Researcher: The target is an ABC transporter from Thalassospira, with this sequence: MLVGVLSLACFAPAAFAHPHVWIDSQATMIFSEHKITSIRMVWIFDDMFSLTVMDQFDHNHDRRFFDQENDEVRDNAFVALADIGFLTYLRRNEEVVKVAGFHDFVADITDDGRVKYSFTLDLAEPVDPVADQIGLSVYDSEFFIDVGFAQKDPILFSGNDGLTCSYKMGEDDKHRIYFDMVSPQRADITCQ

The starting minibinder is: MSESLYKFLLSDPTVRRELVREGAKELEEEGLSEKEAHFIASEIVSELYDEAKEEFMEEYEKRR

This is the structural model for those sequences.
Amino acid sequence: MLVGVLSLACFAPAAFAHPHVWIDSQATMIFSEHKITSIRMVWIFDDMFSLTVMDQFDHNHDRRFFDQENDEVRDNAFVALADIGFLTYLRRNEEVVKVAGFHDFVADITDDGRVKYSFTLDLAEPVDPVADQIGLSVYDSEFFIDVGFAQKDPILFSGNDGLTCSYKMGEDDKHRIYFDMVSPQRADITCQ
Amino acid sequence: MSESLYKFLLSDPTVRRELVREGAKELEEEGLSEKEAHFIASEIVSELYDEAKEEFMEEYEKRR
């Protein structure tokens, strides 16, 4: 079936791809013993993608994802992103630290009708933002999904007692995506 | 396009990535370079997604 769909589209004229799904993201850097060990992500999707998720998974149309519906969203829409690190690139001295897994996935619907995913990403190893340069980007390398950091409080810190942490937003021209056409946003995190 | 396929295309971003990968593989087998094949497959899937969105919205509006 999937191969047949692409064969039918082979006659389409060449065009530039552009994003079709938009995410506003917020990341909370979670510390244990003065190192970052996990990241709590909050993703709020655009209204169109939100309608499709609600249409598929909100079976009783009450604008909520109760336990079984939450599990369906997790298992049928979210878990496959593991193959691409849940769109998350944590760089320690410019090298990606792998995401080992996730926990505490919650799908919600905001008051204005947008789907929200909340989940915690487990890092494969702790990272030290005092000793190393730490950069966080959230992006789809195919730029089908455009991920932007939220305008208010895009980066938060939790469990960093004894450390003073801050971030600086910029564009990452060294890791351009979609055929080198797009520079993803990057938060450079420093602690002292 | 079947109704179930376009619903997955809209709601599961990995379906889109798989379609691009498969389409690019077919184009490479026809003689295109990896870069050309990937770009063209990406643009084709982008057009399929736009068509699927239009179909979804037409059906959604009928149900309101």

Modeller: All structures and binding effects here are predictions, so experiments might show something different.

Researcher: Binder E43 hydrogen-bonds to target Y178 and the backbone of target F16 and A17, while binder R63 forms a salt bridge with target D55. Do E43V and R63G favour or disfavour complex formation?

Modeller: They are predicted to disfavour it, and no reliable pose emerges. Both remove polar contacts with no obvious compensation, so either could be responsible.

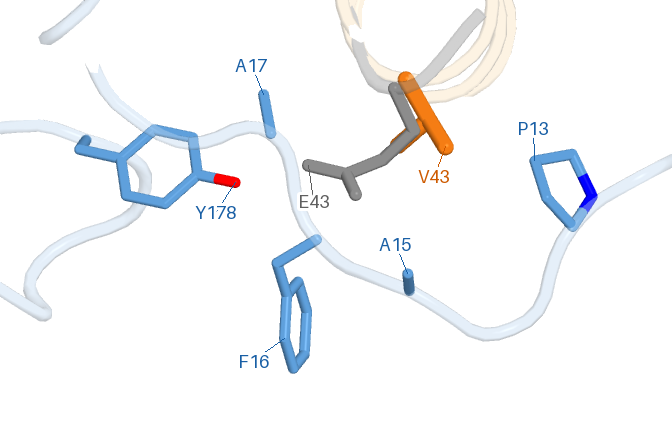
E43V near target F16, A17 and Y178, with the old side chain gray, the new one orange and target residues blue. Only one of the repeated predictions is pictured each time, with dashes for its possible hydrogen bonds; some don't hold up in repeat predictions, and the text doesn't count them.

Researcher: Binder F8 grazes target Q56, and binder D50 hydrogen-bonds to target H20. Is F8Y with D50E enhancing, neutral or detrimental for affinity?

Modeller: Neutral, as modelled. E50 keeps the bond, probably because it retains the carboxylate, and Y8 makes no lasting contact. Elsewhere, bonds to target H18 appear and binder K7 loses its salt bridge.

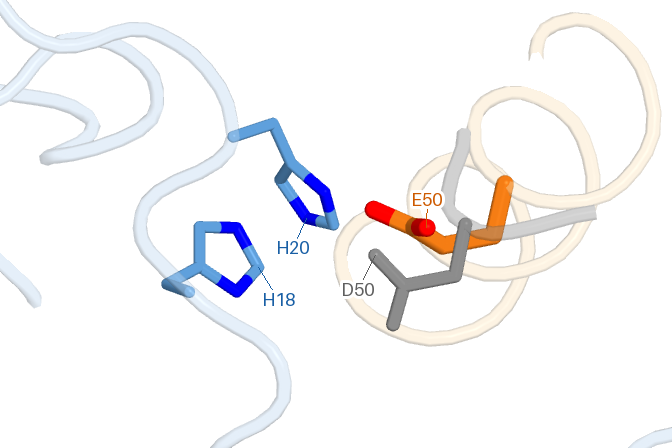
D50E beside target H18 and H20.

Researcher: Binder R17 pairs with target D140 and contacts target I84, S141 and E142. Binder K35 rests on target F179. With R17Q and K35I, would the binder hold on more firmly?

Modeller: No, less firmly, the prediction says, and its placement is uncertain. Glutamine may surrender arginine's contacts without adding useful packing, though K35I could also be the cause.

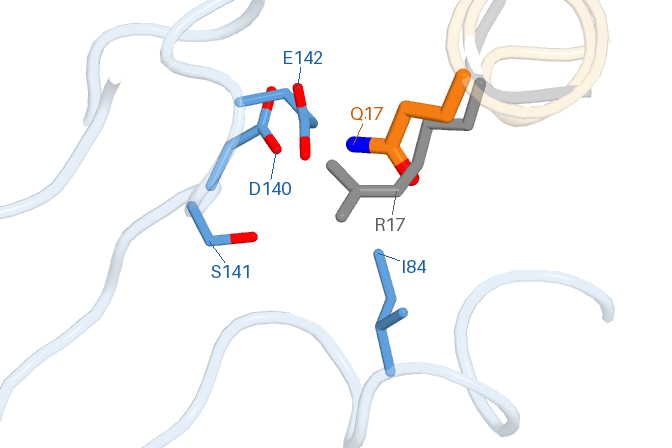
R17Q, overlaid on the earlier pose, near target I84, D140, S141 and E142.

Researcher: Binder L5 has no steady partner, and binder F39 lies against target F179. Do L5W and F39L damage binding?

Modeller: They don't; predicted binding is stable, although binder R17 loses its salt bridge. L39 meets target Y178 and F179, suggesting that another hydrophobic side chain can serve. W5 stays unengaged.

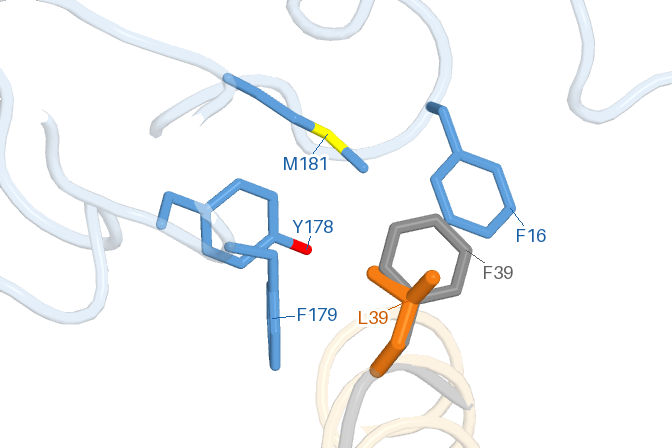
F39L near target Y178 and F179, with the old binder overlaid on the new pose.

Researcher: F39W changes that position again, and L48Y replaces a contact with target V5. Do they undermine what the current lead, still the starting design, does well?

Modeller: No, this design is predicted to keep pace. W39 reaches target Y178 and F179, which seem to accept various hydrophobic sizes. Y48 loses its contact, while other contacts come and go.

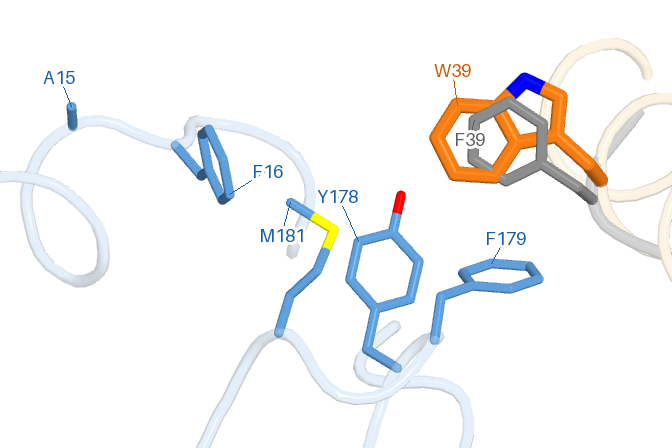
F39W beside target Y178, F179 and M181.

Researcher: Binder S11 and S46 hydrogen-bond to target Q56 and H20, respectively. With S11T and S46E, would the complex be more or less stable?

Modeller: About equally stable, as computed. T11 keeps its bond and adds packing against target T52, V53 and Q56. E46 touches target A17 and H20 without the hydrogen bond, and binder E43 loses its bond to target Y178, so gains and losses may cancel.

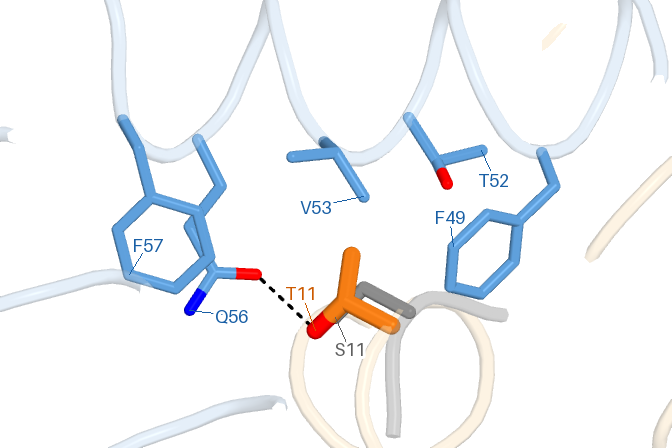
S11T among target T52, V53 and Q56.

Researcher: F8Y, near target Q56, returns with E43A, which removes the carboxylate bonded to target F16, A17 and Y178. Is complex formation favoured?

Modeller: Disfavoured, by prediction, with no dependable pose. F8Y is tolerated alongside D50E, so the uncompensated loss of E43's bonds is the likelier cause.

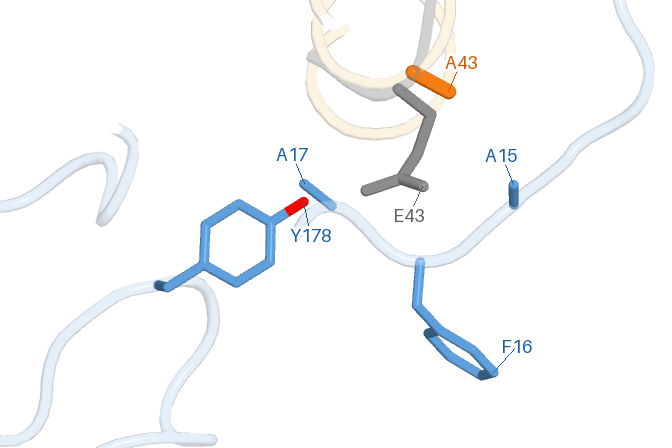
E43A, overlaid on the earlier pose, near target F16, A17 and Y178.

Researcher: Binder E18 lacks a steady contact, whereas binder F56 nestles against target M48, L51, T52 and D55. How would you classify the effect of E18F with F56N?

Modeller: Detrimental to predicted affinity, leaving the pose unresolved. Small, polar asparagine probably covers that largely hydrophobic helix face poorly, though E18F may contribute.

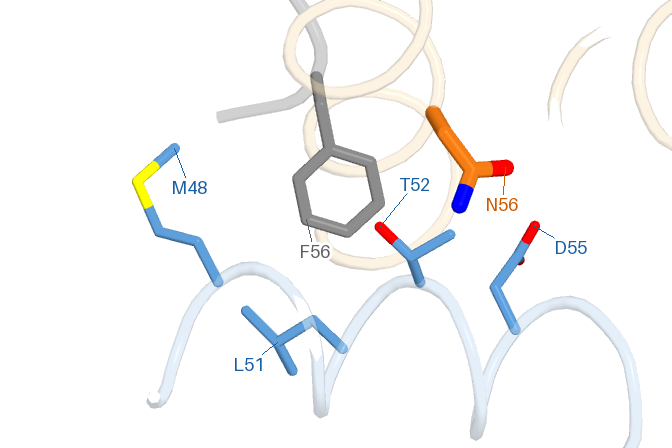
F56N against target M48, L51, T52 and D55.

Researcher: Neither binder E18 nor E47 steadily touches the target. Would E18L and E47A give a firmer hold?

Modeller: No, the expected hold is about the same. Neither new residue engages the target, which plausibly explains the tolerance.

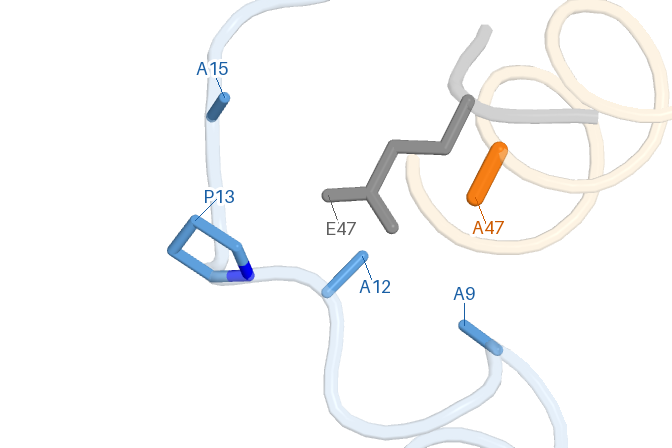
E47A near target A9, A12, P13 and A15.

Researcher: R17E reverses the charge paired with target D140, and M57R replaces a contact with target M48. Do they damage binding?

Modeller: They do; predicted binding suffers, and no clear pose remains. Target D140 and E142 may repel glutamate, and arginine may suit the methionine contact poorly. The effects cannot be separated.

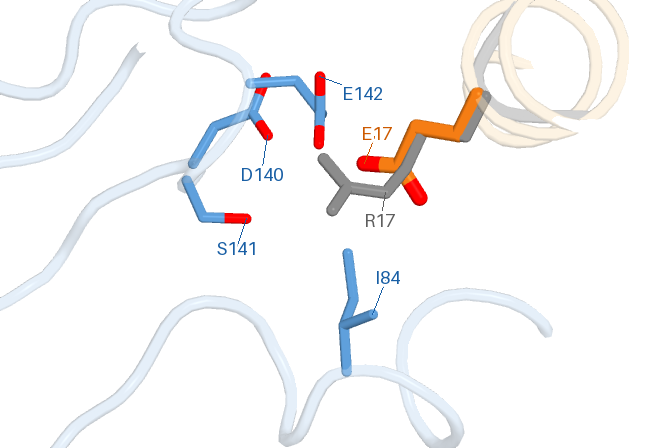
R17E, overlaid on the earlier pose, near target D140 and E142.

Researcher: Binder S2 brushes target M1, and binder F39 leans on target F179. Do S2I and F39D undermine the current lead?

Modeller: Yes, they are predicted to undermine it, with no trustworthy placement. Since leucine and tryptophan are tolerated at binder position 39, I suspect the charge introduced beside the target's aromatic rings.

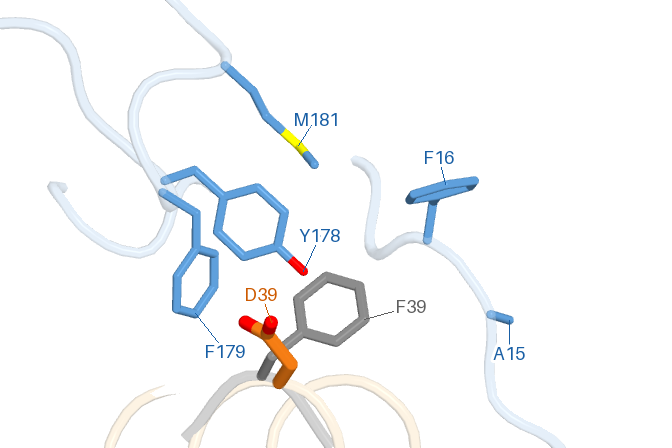
F39D, overlaid on the earlier pose, near target Y178 and F179.

Researcher: Binder F8 skims target Q56, and binder I44 sits against target L6 and A9. Would F8T and I44E make the complex more or less stable?

Modeller: About equally stable, in the model. Neither replacement keeps a steady contact, suggesting that I44's packing is dispensable.

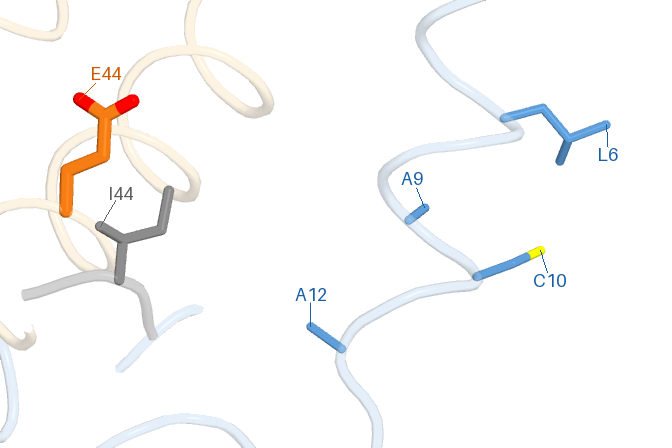
I44E near target L6 and A9.

Researcher: Binder L5 is unengaged, and binder E26 only just reaches target V3. Do L5I and E26I favour or disfavour complex formation?

Modeller: Neither; predicted formation is unaffected, probably because neither isoleucine settles against the target. The starting design remains the current lead.

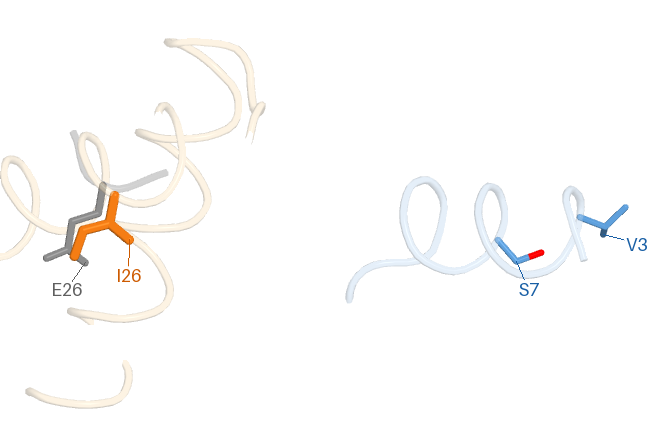
E26I near target V3 and S7.

Researcher: S11T, at the bond to target Q56, now accompanies R16F, whose arginine lies against target F144. Is the pair enhancing, neutral or detrimental?

Modeller: Enhancing, as predicted, so this becomes the current lead. T11 again keeps its bond and meets target T52 and V53, while binder F16 contacts target E142 and F144. The pose shifts: binder S42 and S46 bond to target H18, binder R17 pairs with target E142, and binder K7 loses its salt bridge. Aromatic packing may help, but neither replacement appears alone.

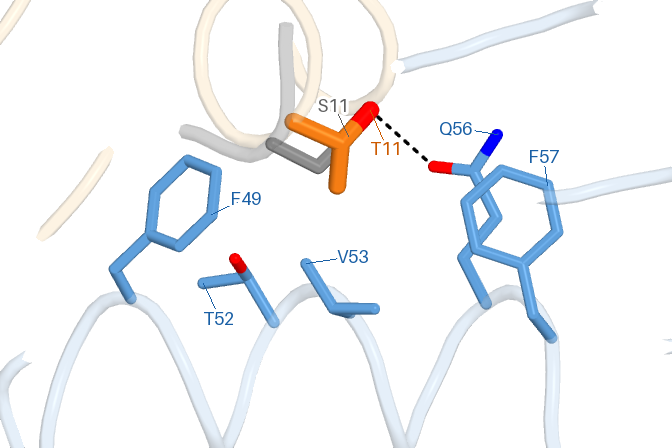
S11T beside target F49, T52, V53 and Q56.

Researcher: Binder S42 now bonds to target H18, while binder E43 touches target A14 and bonds to target Y178. With S42R and E43Q, would the binder hold on more firmly?

Modeller: Yes, more firmly by prediction, and both carry forward. R42 hydrogen-bonds to the backbone of target H18, E142 and F143, bonds to target Y178, and rests against target A17 and Y178. Binder H38 switches its bond from target E142 to Y178, and Q43 has no steady contact. Arginine's reach and multiple donors plausibly tie these loops together, making up for E43.

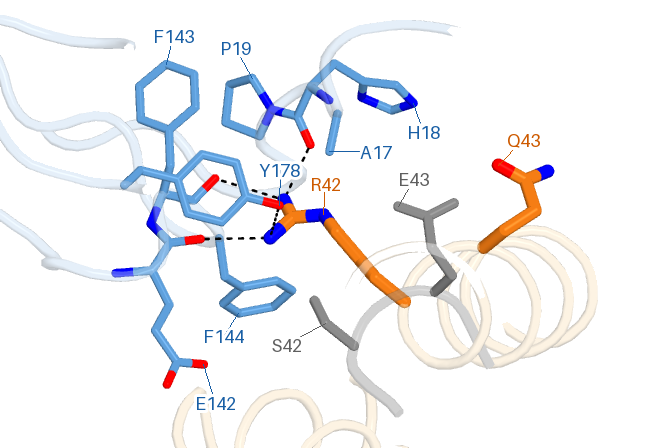
S42R and E43Q among target H18, E142, F143 and Y178.

Researcher: Binder F8 grazes target Q56, and binder P13 touches target L81 and I145. Do F8H and P13I damage binding?

Modeller: They don't; computed binding is stable, and the current lead stays. I13 adds target F49 and F144, perhaps offset by binder T14 leaving target L81. H8 finds no partner.

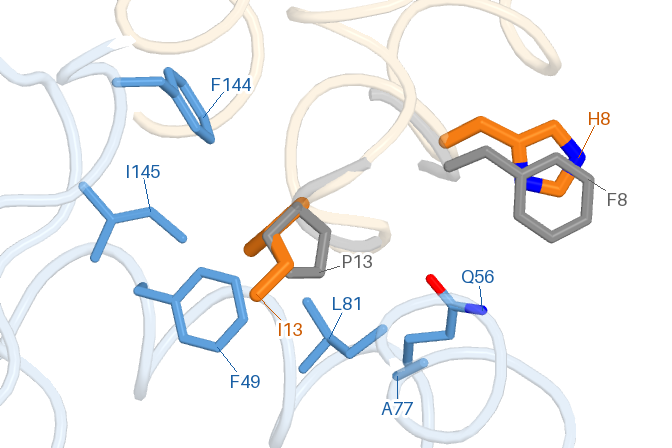
P13I and F8H near target F49, Q56, L81, F144 and I145.

Researcher: L5F changes an unengaged residue, and F8K removes the ring brushing target Q56. Do they undermine the current lead?

Modeller: No, they are predicted to build on it, and both are kept. Neither new residue steadily touches the target, so the contacts don't explain the gain.

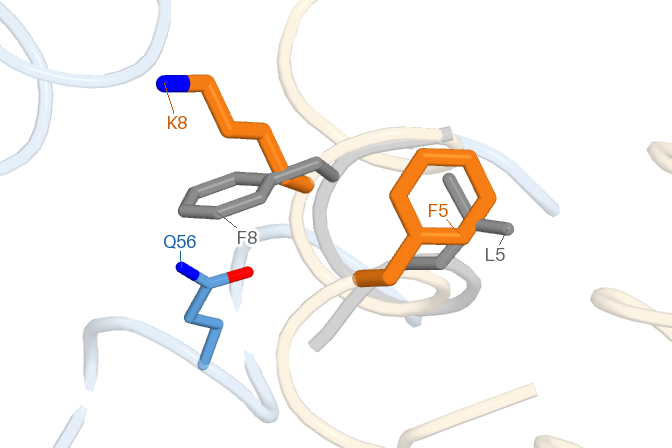
F8K and L5F with target Q56.

Researcher: Binder Y6 has no lasting contact, while binder R17 touches target I84 and forms salt bridges with target D140 and E142. With Y6A and R17P, would the complex be more or less stable?

Modeller: More stable, as modelled, and both are retained. P17 fits against target E142 and F144, binder P13 gains target F144, and A6 stays unengaged. Those salt bridges therefore seem replaceable. Proline may offer compact packing and rigidity near the helix start that glutamine and glutamate lack, though Y6A could contribute.

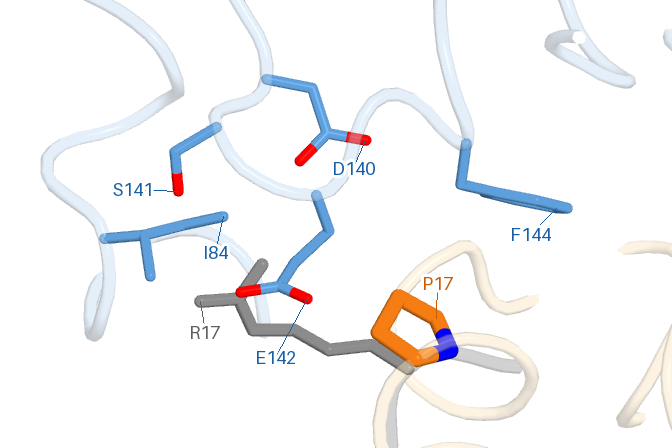
R17P near target I84, D140, E142 and F144.

Researcher: Which design is best overall?

Modeller: That one, carrying L5F, Y6A, F8K, S11T, R16F, R17P, S42R and E43Q. It is predicted to be far better than the start, with a confidently modelled interface. Its sequence is: MSESFAKKLLTDPTVFPELVREGAKELEEEGLSEKEAHFIARQIVSELYDEAKEEFMEEYEKRR

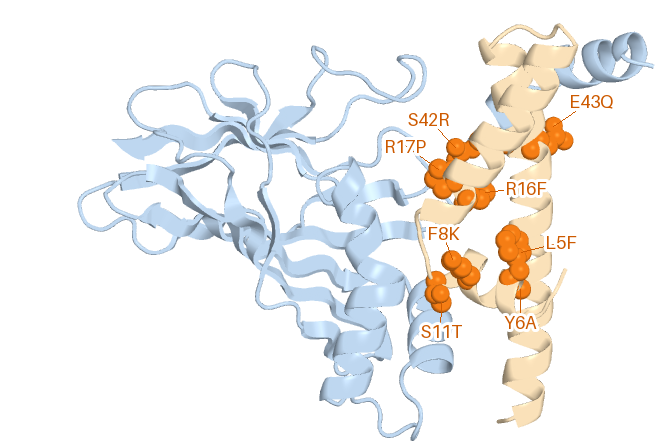
The whole final complex, with the target pale blue, the binder pale orange and side chains that differ from the start as orange spheres.

Researcher: What does this target want from a binder?

Modeller: The predictions favour arginine at binder position 42, bonding to the target's loop backbones and Y178. Nearby, they favour a hydrophobic residue at binder position 39, joining binder K35 and H38 over the target's Y178 and F179 patch. Nonpolar rings at binder positions 13, 16 and 17, together with binder Y49, surround target F144, while binder S46 bonds to target H20.

Along the target helix from M48 to Q56, the favoured design offers threonine at 11 and bulky, largely hydrophobic residues at 56, 57 and 60, with binder R63 pairing with target D55.

The predictions caution against acidic residues at binder positions 17 and 39, a small polar residue at 56, and removing the polar contacts of binder R17 or E43 without compensation. Because the replacements come in pairs, these single-position preferences remain inferences.